# Mutating a Nanobody Against Bacterial Pseudouridine Synthase

The surface this nanobody covers on bacterial pseudouridine synthase consists mostly of β-strands and neighboring loops. It presents a patch of aromatic and aliphatic side chains, bordered by exposed backbone and a pair of aspartates. All structures and outcomes here come from computed models of the interface, and none is measured.

Target sequence: MTQPFSKKKPARKPAKSNGFFAKPRKKPQRPSRVASKPKEVKDPIIVLFNKPFDVLCQFTDEQGRKTLKDFIPIQEVYAAGRLDRDSEGLLLLTNDGKLQAQITEPKKKTFKTYWVQVEGAPSETDLEKLRTGVELKDGLTLPAKVNIMSNPAVWPRNPPIRERANIPTTWLTIEICEGRNRQVRRMTANIGFPTLRLIRYKIGQWSLDDLPNGQYRKLDMGGKNG

Starting binder sequence: QVQLQESGGGLVQAGGSLRLSCAASERISSFVRMGWFRQAPGREREFLAQINFFSDTTYYAESVKDRTTISRDNAKNTVYLEMNNLNADDTGIYFCAASRSIRRLSLETVDYWGQGTQVTVSS

A model of the two together, with the target as the first chain:
Amino acid sequence: MTQPFSKKKPARKPAKSNGFFAKPRKKPQRPSRVASKPKEVKDPIIVLFNKPFDVLCQFTDEQGRKTLKDFIPIQEVYAAGRLDRDSEGLLLLTNDGKLQAQITEPKKKTFKTYWVQVEGAPSETDLEKLRTGVELKDGLTLPAKVNIMSNPAVWPRNPPIRERANIPTTWLTIEICEGRNRQVRRMTANIGFPTLRLIRYKIGQWSLDDLPNGQYRKLDMGGKNG
Amino acid sequence: QVQLQESGGGLVQAGGSLRLSCAASERISSFVRMGWFRQAPGREREFLAQINFFSDTTYYAESVKDRTTISRDNAKNTVYLEMNNLNADDTGIYFCAASRSIRRLSLETVDYWGQGTQVTVSS
């Protein structure tokens, strides 16, 4: 689904910094030479979506599972990045290939903040292992910010997590700048505290603030500097 | 039990500045956001400012945004309010607030209130 760009002819560009996001990336950018010039999107947008549990991060599914189509009626947008079907929270979408590339650029090492409910009660010593890095099959993780979080007032997960009566659960915040496959889950499992629920709260300047589960917010980027 | 303790209130001359502190009994990062409200005599509590600890954003009521700053010190578990160019309409009780909600601070979303500190602006 990366090809259906807006058919609208180019407008002027540049994004403008708004108090809604933390800050836009400032970069002098002119189209560079490639096999074909990037299409100019007349009305570039970013869509913030609070993805529910068990929703595929795509617009079609031949098996009839829940997808983004069930929640986002906006035409010609596509996901800028991924979020696992069994994860919840922030997914960014756009109609503009330039924005998509900026959002997903691995070299930027964009920080992402997760709210994670784990099984058990990790100590500060346990959490320090995450902060300094843990050895996964694909290498040592980069340093992370990790804190114990009081039980956040978030939407219920449907279906609810499986809780075991004699085992506590703990909410953590985990901020990382990597995007390895199922990385947060592998990190917490590595230190002995498996992830029960995972919410991506923030990607760079964008967050779930004031965005209910299953809803989206459209941000117009065209016609604005910044 | 979460406790929020304001300090720094008192008598201030018109044109002067207000500097309040709110110390939390636990790490401020255990909340999603903290902020300040005020209550003038005979009026309802009104929102002034908030800071979100995970998005690193601040948000201010339009009526005060040009002269108000909210900031934090994680090491001291403290949030600060600075307001300049005070006038008599700024007289009231100033309350610290904290929330675990992903929604902005409002009377509906605040989970914990401080006891309040009186600020009186004199001419």

Numbering is sequential along each chain and follows no antibody scheme. All three of the binder's complementarity-determining regions (CDRs) meet the target. In CDR1, Arg27 pairs with target Glu124 and Val32 rests on target Trp115. CDR2 lays Phe54 on the hydrophobic patch, while CDR3 forms backbone hydrogen bonds with target Ala153 and Asp210. This design is the first running best.

## Trial 1: p.Phe54Lys

The p.Phe54Lys variant is predicted to bind less tightly than the running best. Binder Phe54 lies against target Trp115, Met149, Thr173 and Tyr201, whereas the lysine variant cannot be placed reliably. A flexible, charged chain is probably a poor substitute for a ring among these largely nonpolar groups. Phenylalanine stays.

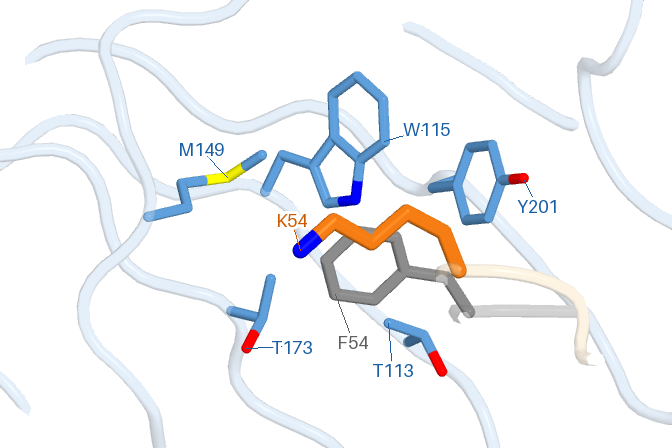
The p.Phe54Lys site, with the old side chain in gray, the new one in orange, and target Trp115, Met149, Thr173 and Tyr201 in blue. Here and below, any dashes link polar atoms that lie close in one sampled model; the discussion ignores those that don't recur across predictions.

## Trial 2: p.Arg103Gln

Taken on its own, p.Arg103Gln appears about neutral for predicted binding. At this CDR3 position, arginine and glutamine both merely graze target Asp210, suggesting that the positive charge contributes little. Elsewhere, the salt bridge from binder Arg27 to target Glu124 disappears without evident cost. The running best is unchanged.

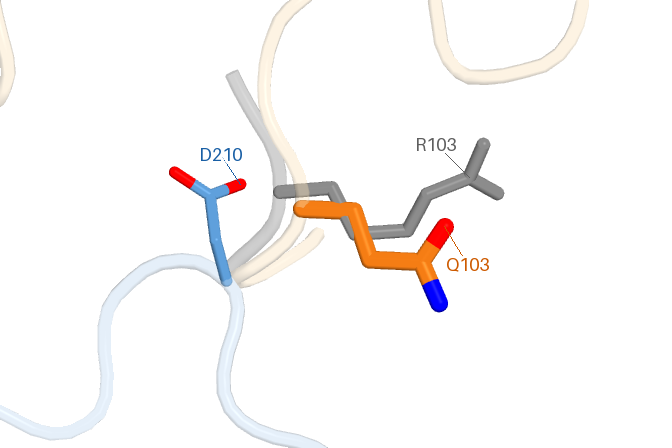
The p.Arg103Gln site beside target Asp210.

## Trial 3: p.Ser101Val

The mutation p.Ser101Val is worth a look, because it impairs predicted binding. Ser101, in the binder's CDR3, makes only glancing contact with target Ala153, and the valine variant has no dependable placement. So slight a contact does not explain the loss. Serine is retained.

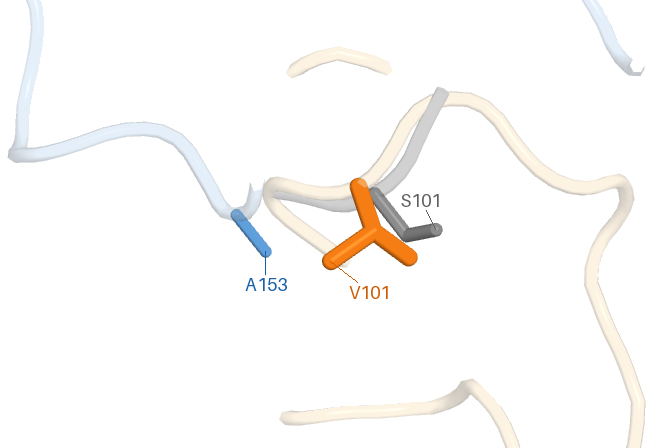
The p.Ser101Val variant laid onto the earlier design's pose, near target Ala153.

## Trial 4: p.Ile102Ala

The p.Ile102Ala variant is expected to bind less tightly than the running best. In CDR3, binder Ile102 presses against target Leu208 and shares a backbone hydrogen bond with target Asp210. With alanine, the binding arrangement becomes uncertain. A methyl group is probably too short to supply the same hydrophobic contact, and the mutation is dropped.

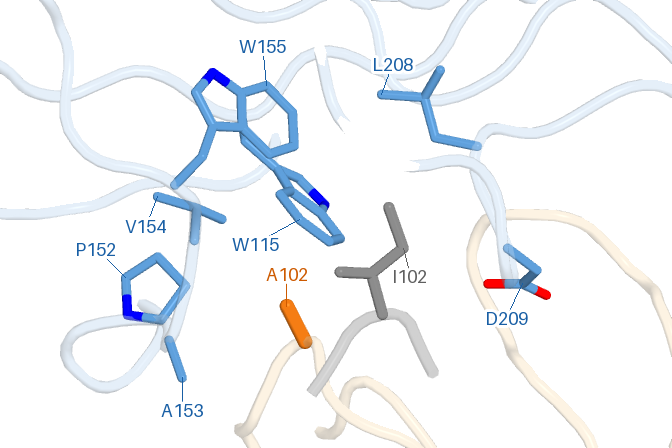
The p.Ile102Ala site among target residues including Trp115, Trp155 and Leu208.

## Trial 5: p.Thr57Arg

By itself, p.Thr57Arg appears to favor binding in the model. Binder Thr57, in CDR2, scarcely reaches target Asp209, but arginine donates a hydrogen bond to the backbone of target Gln205. Its length plausibly brings that partner within range.

Other shifts may contribute. Binder Arg27 and Ser30 gain hydrogen bonds to target Asn147 and Ser150, respectively, while binder Ser55 loses its bond to target Asp209. This variant becomes the running best.

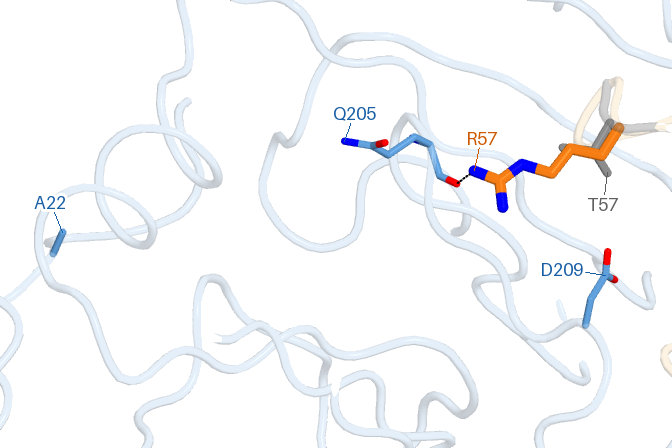
The p.Thr57Arg site with target Gln205 and Asp209.

## Trial 6: p.Val32Ile

The mutation p.Val32Ile merits attention because it weakens computed binding. Binder Val32, in CDR1, sits against target Trp115, and the isoleucine variant finds no convincing orientation. Both residues are hydrophobic and β-branched, so a likely reading is that there is little room for another carbon. Valine stays.

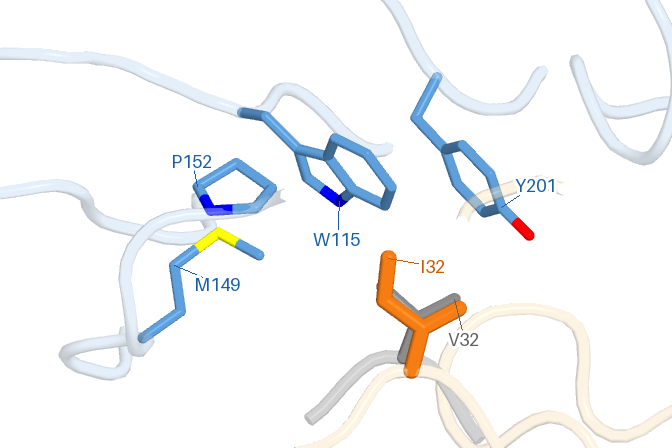
The p.Val32Ile site with target Trp115, Met149, Pro152 and Tyr201.

## Trial 7: p.Arg104Asn

The p.Arg104Asn variant is predicted to bind far less tightly than the running best. Binder Arg104, in CDR3, engages target Asp210 through a salt bridge, close packing and a backbone hydrogen bond. The asparagine variant cannot be positioned with confidence. Its short, neutral side chain presumably cannot replace the charge pairing, and it is discarded.

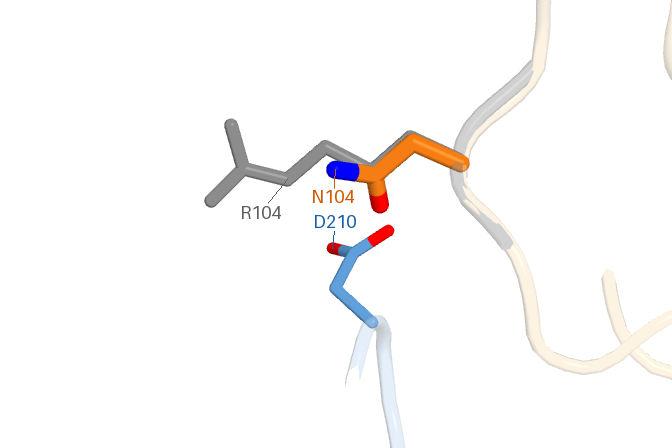
The p.Arg104Asn variant superimposed on the earlier design's pose, beside target Asp210.

## Trial 8: p.Ser29Tyr

Taken alone, p.Ser29Tyr appears to strengthen predicted binding. In CDR1, binder Ser29 only brushes target Asn147, whereas tyrosine settles against it. The broad ring probably covers strand surface that serine leaves open. Although binder Ser30 loses a backbone hydrogen bond with target Ser150, Tyr29 joins Arg57 in the running best.

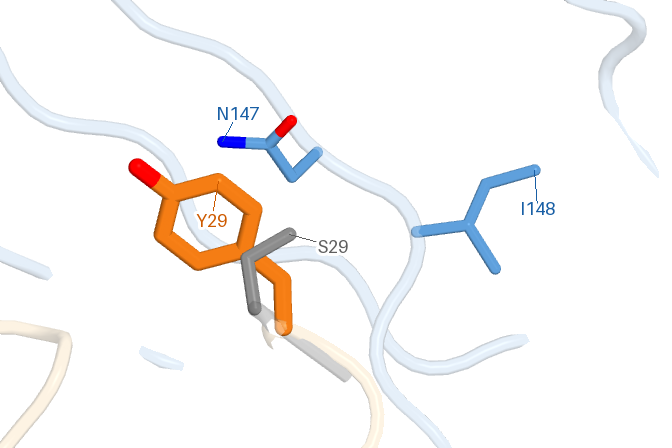
The p.Ser29Tyr site with target Asn147 and Ile148.

## Trial 9: p.Ser30Thr, p.Ile102Arg and p.Arg104Leu

The combination of p.Ser30Thr, p.Ile102Arg and p.Arg104Leu is worth examining, because it greatly impairs predicted binding. Beforehand, binder Ser30 hydrogen-bonds to target Ser150, binder Ile102 nestles against target Trp115, Tyr201 and Leu208, and binder Arg104 pairs with target Asp210. The variant yields no trustworthy arrangement.

Putting a charge into a hydrophobic site while removing one from a salt bridge could account for the loss, but no single mutation can be blamed. None is carried forward.

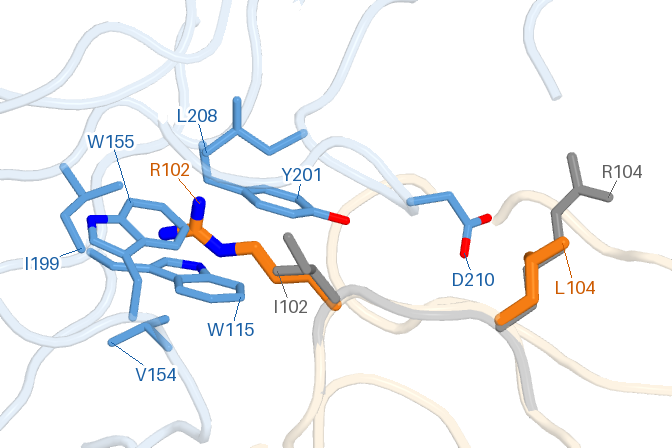
The p.Ile102Arg and p.Arg104Leu sites laid onto the earlier design's pose, with target Trp115, Tyr201, Leu208 and Asp210.

## Trial 10: p.Ser101Met

The p.Ser101Met variant is computed to bind far less tightly than the running best. Binder Ser101 still only skims target Ala153, and methionine leaves the binder's placement unresolved. The contacts offer no explanation for so large an effect. The running best stands.

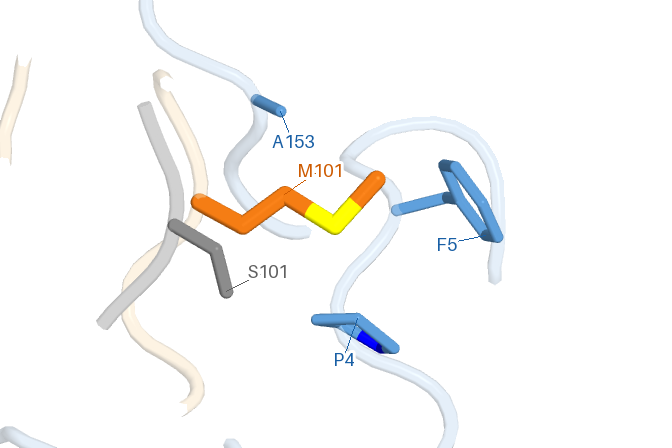
The p.Ser101Met site with target Pro4, Phe5 and Ala153.

## Trial 11: p.Phe53Glu, p.Ser55Thr and p.Arg103Tyr

Taken together, p.Phe53Glu, p.Ser55Thr and p.Arg103Tyr appear to favor predicted binding strongly. In the binder's CDR2, position 53 has no persistent target contact before or after, and position 55 leans on target Lys202 as either serine or threonine. In CDR3, Tyr103 lies against target Asp210 and Pro212, where arginine hardly touched the aspartate.

Aromatic rings often pack well on proline, which makes the tyrosine a plausible contributor, but its effect is not isolated. All three mutations enter the running best.

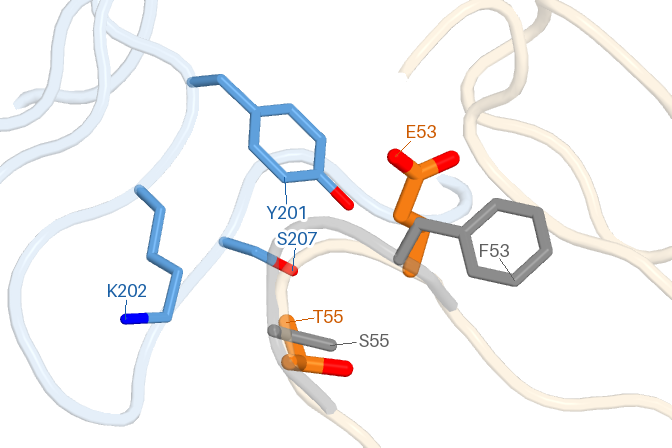
The p.Ser55Thr and p.Phe53Glu sites with target Tyr201, Lys202 and Ser207.

## Trial 12: p.Ile102Lys

The mutation p.Ile102Lys deserves a look, because it sharply reduces modelled binding. Lysine preserves the contact with target Leu208 and the backbone bond with target Asp210, but trades target Trp115 and Tyr201 for Trp155. It also hydrogen-bonds to the backbone of target Leu211, and binder Arg33 gains a salt bridge to target Asp210.

These additions probably fail to repay the cost of stripping water from a charged group in nonpolar surroundings. Isoleucine stays.

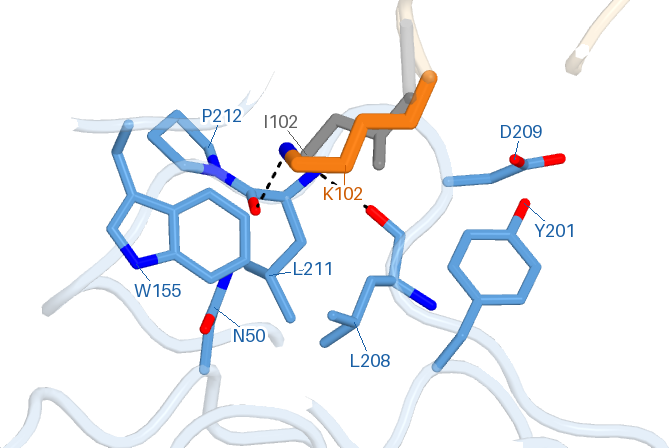
The p.Ile102Lys site among target residues including Trp155, Tyr201, Leu208 and Leu211.

## Trial 13: p.Ser101Met

The p.Ser101Met variant of the current design is predicted to bind more tightly than the running best. Methionine, like serine, makes little contact with target Ala153, and the differences lie elsewhere. Binder Arg27 now rests on target Ile148, and binder Tyr29 gains packing with target Met149 and a backbone hydrogen bond with target Ser150. Binder Ile102 loses contact with target Tyr201.

The benefit may therefore be indirect. Only the three mutations of trial 11 separate this variant from that of trial 10, so the reversal suggests a dependence on the surrounding sequence. Met101 is carried forward.

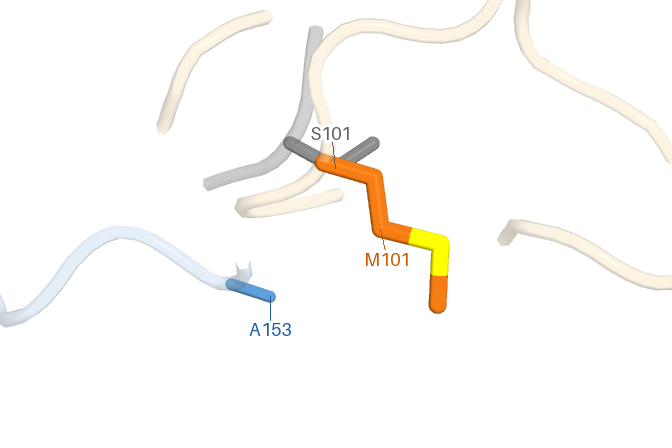
The p.Ser101Met site beside target Ala153.

## Trial 14: p.Arg100Val

On its own, p.Arg100Val appears to disfavor predicted binding strongly. Either residue at this CDR3 position forms the backbone hydrogen bond with target Ala153, and valine adds packing against target Ser150, Asn151 and Pro152.

CDR1 also rearranges its contacts. Binder Tyr29 leaves target Asn147 and Met149 for Ile148, which binder Arg27 no longer covers, and binder Ser30 gains backbone bonds with target Ile148 and Ser150. This shift may outweigh the local gains, though the contacts do not settle the matter. Arginine is retained.

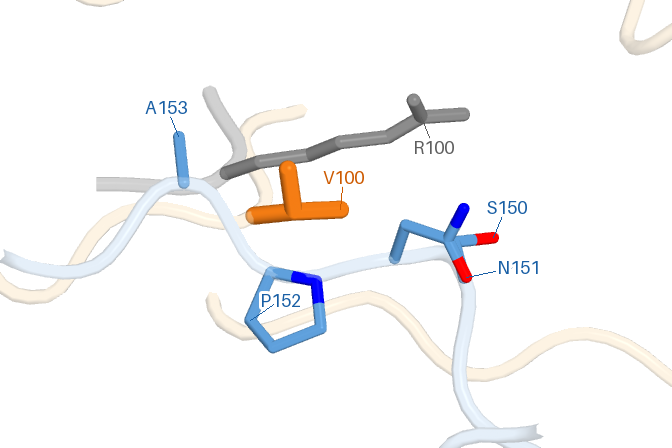
The p.Arg100Val site with target Ser150, Asn151, Pro152 and Ala153.

## The final design

The best design overall comes from trial 13 and is predicted to bind far better than the start. It carries p.Ser29Tyr, p.Phe53Glu, p.Ser55Thr, p.Thr57Arg, p.Ser101Met and p.Arg103Tyr.

Final binder sequence: QVQLQESGGGLVQAGGSLRLSCAASERIYSFVRMGWFRQAPGREREFLAQINEFTDRTYYAESVKDRTTISRDNAKNTVYLEMNNLNADDTGIYFCAASRMIYRLSLETVDYWGQGTQVTVSS

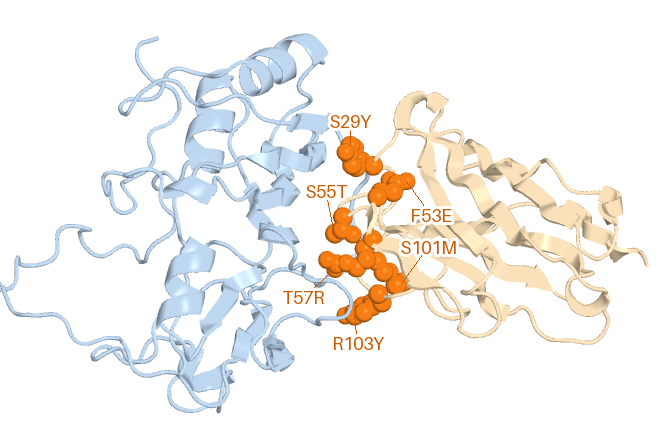
The whole final complex, with the target in pale blue, the binder in pale orange, and side chains that differ from the start as orange spheres.

## What this target wants from a binder

The predictions favor closely fitted hydrophobic side chains over target Trp115, Met149, Tyr201 and Leu208, supplied by binder Val32, Phe54 and Ile102. Beside that patch, binder Arg104 offers a positive charge to target Asp210. Binder Arg33 and Asn52 engage target Asp209, although neither is tested by mutation.

Around these contacts, the models favor an aromatic ring at binder position 29, a long hydrogen-bond donor at 57, and arginine over valine at 100. Binder Tyr103 is supported only together with Glu53 and Thr55, and Met101 only when those three are present.

The predictions argue against positive charge at binder positions 54 and 102, a smaller side chain at 102, a larger one at 32, and loss of the charge at 104. Added contacts alone are a poor guide, since a variant can gain several and still be predicted to bind much more weakly.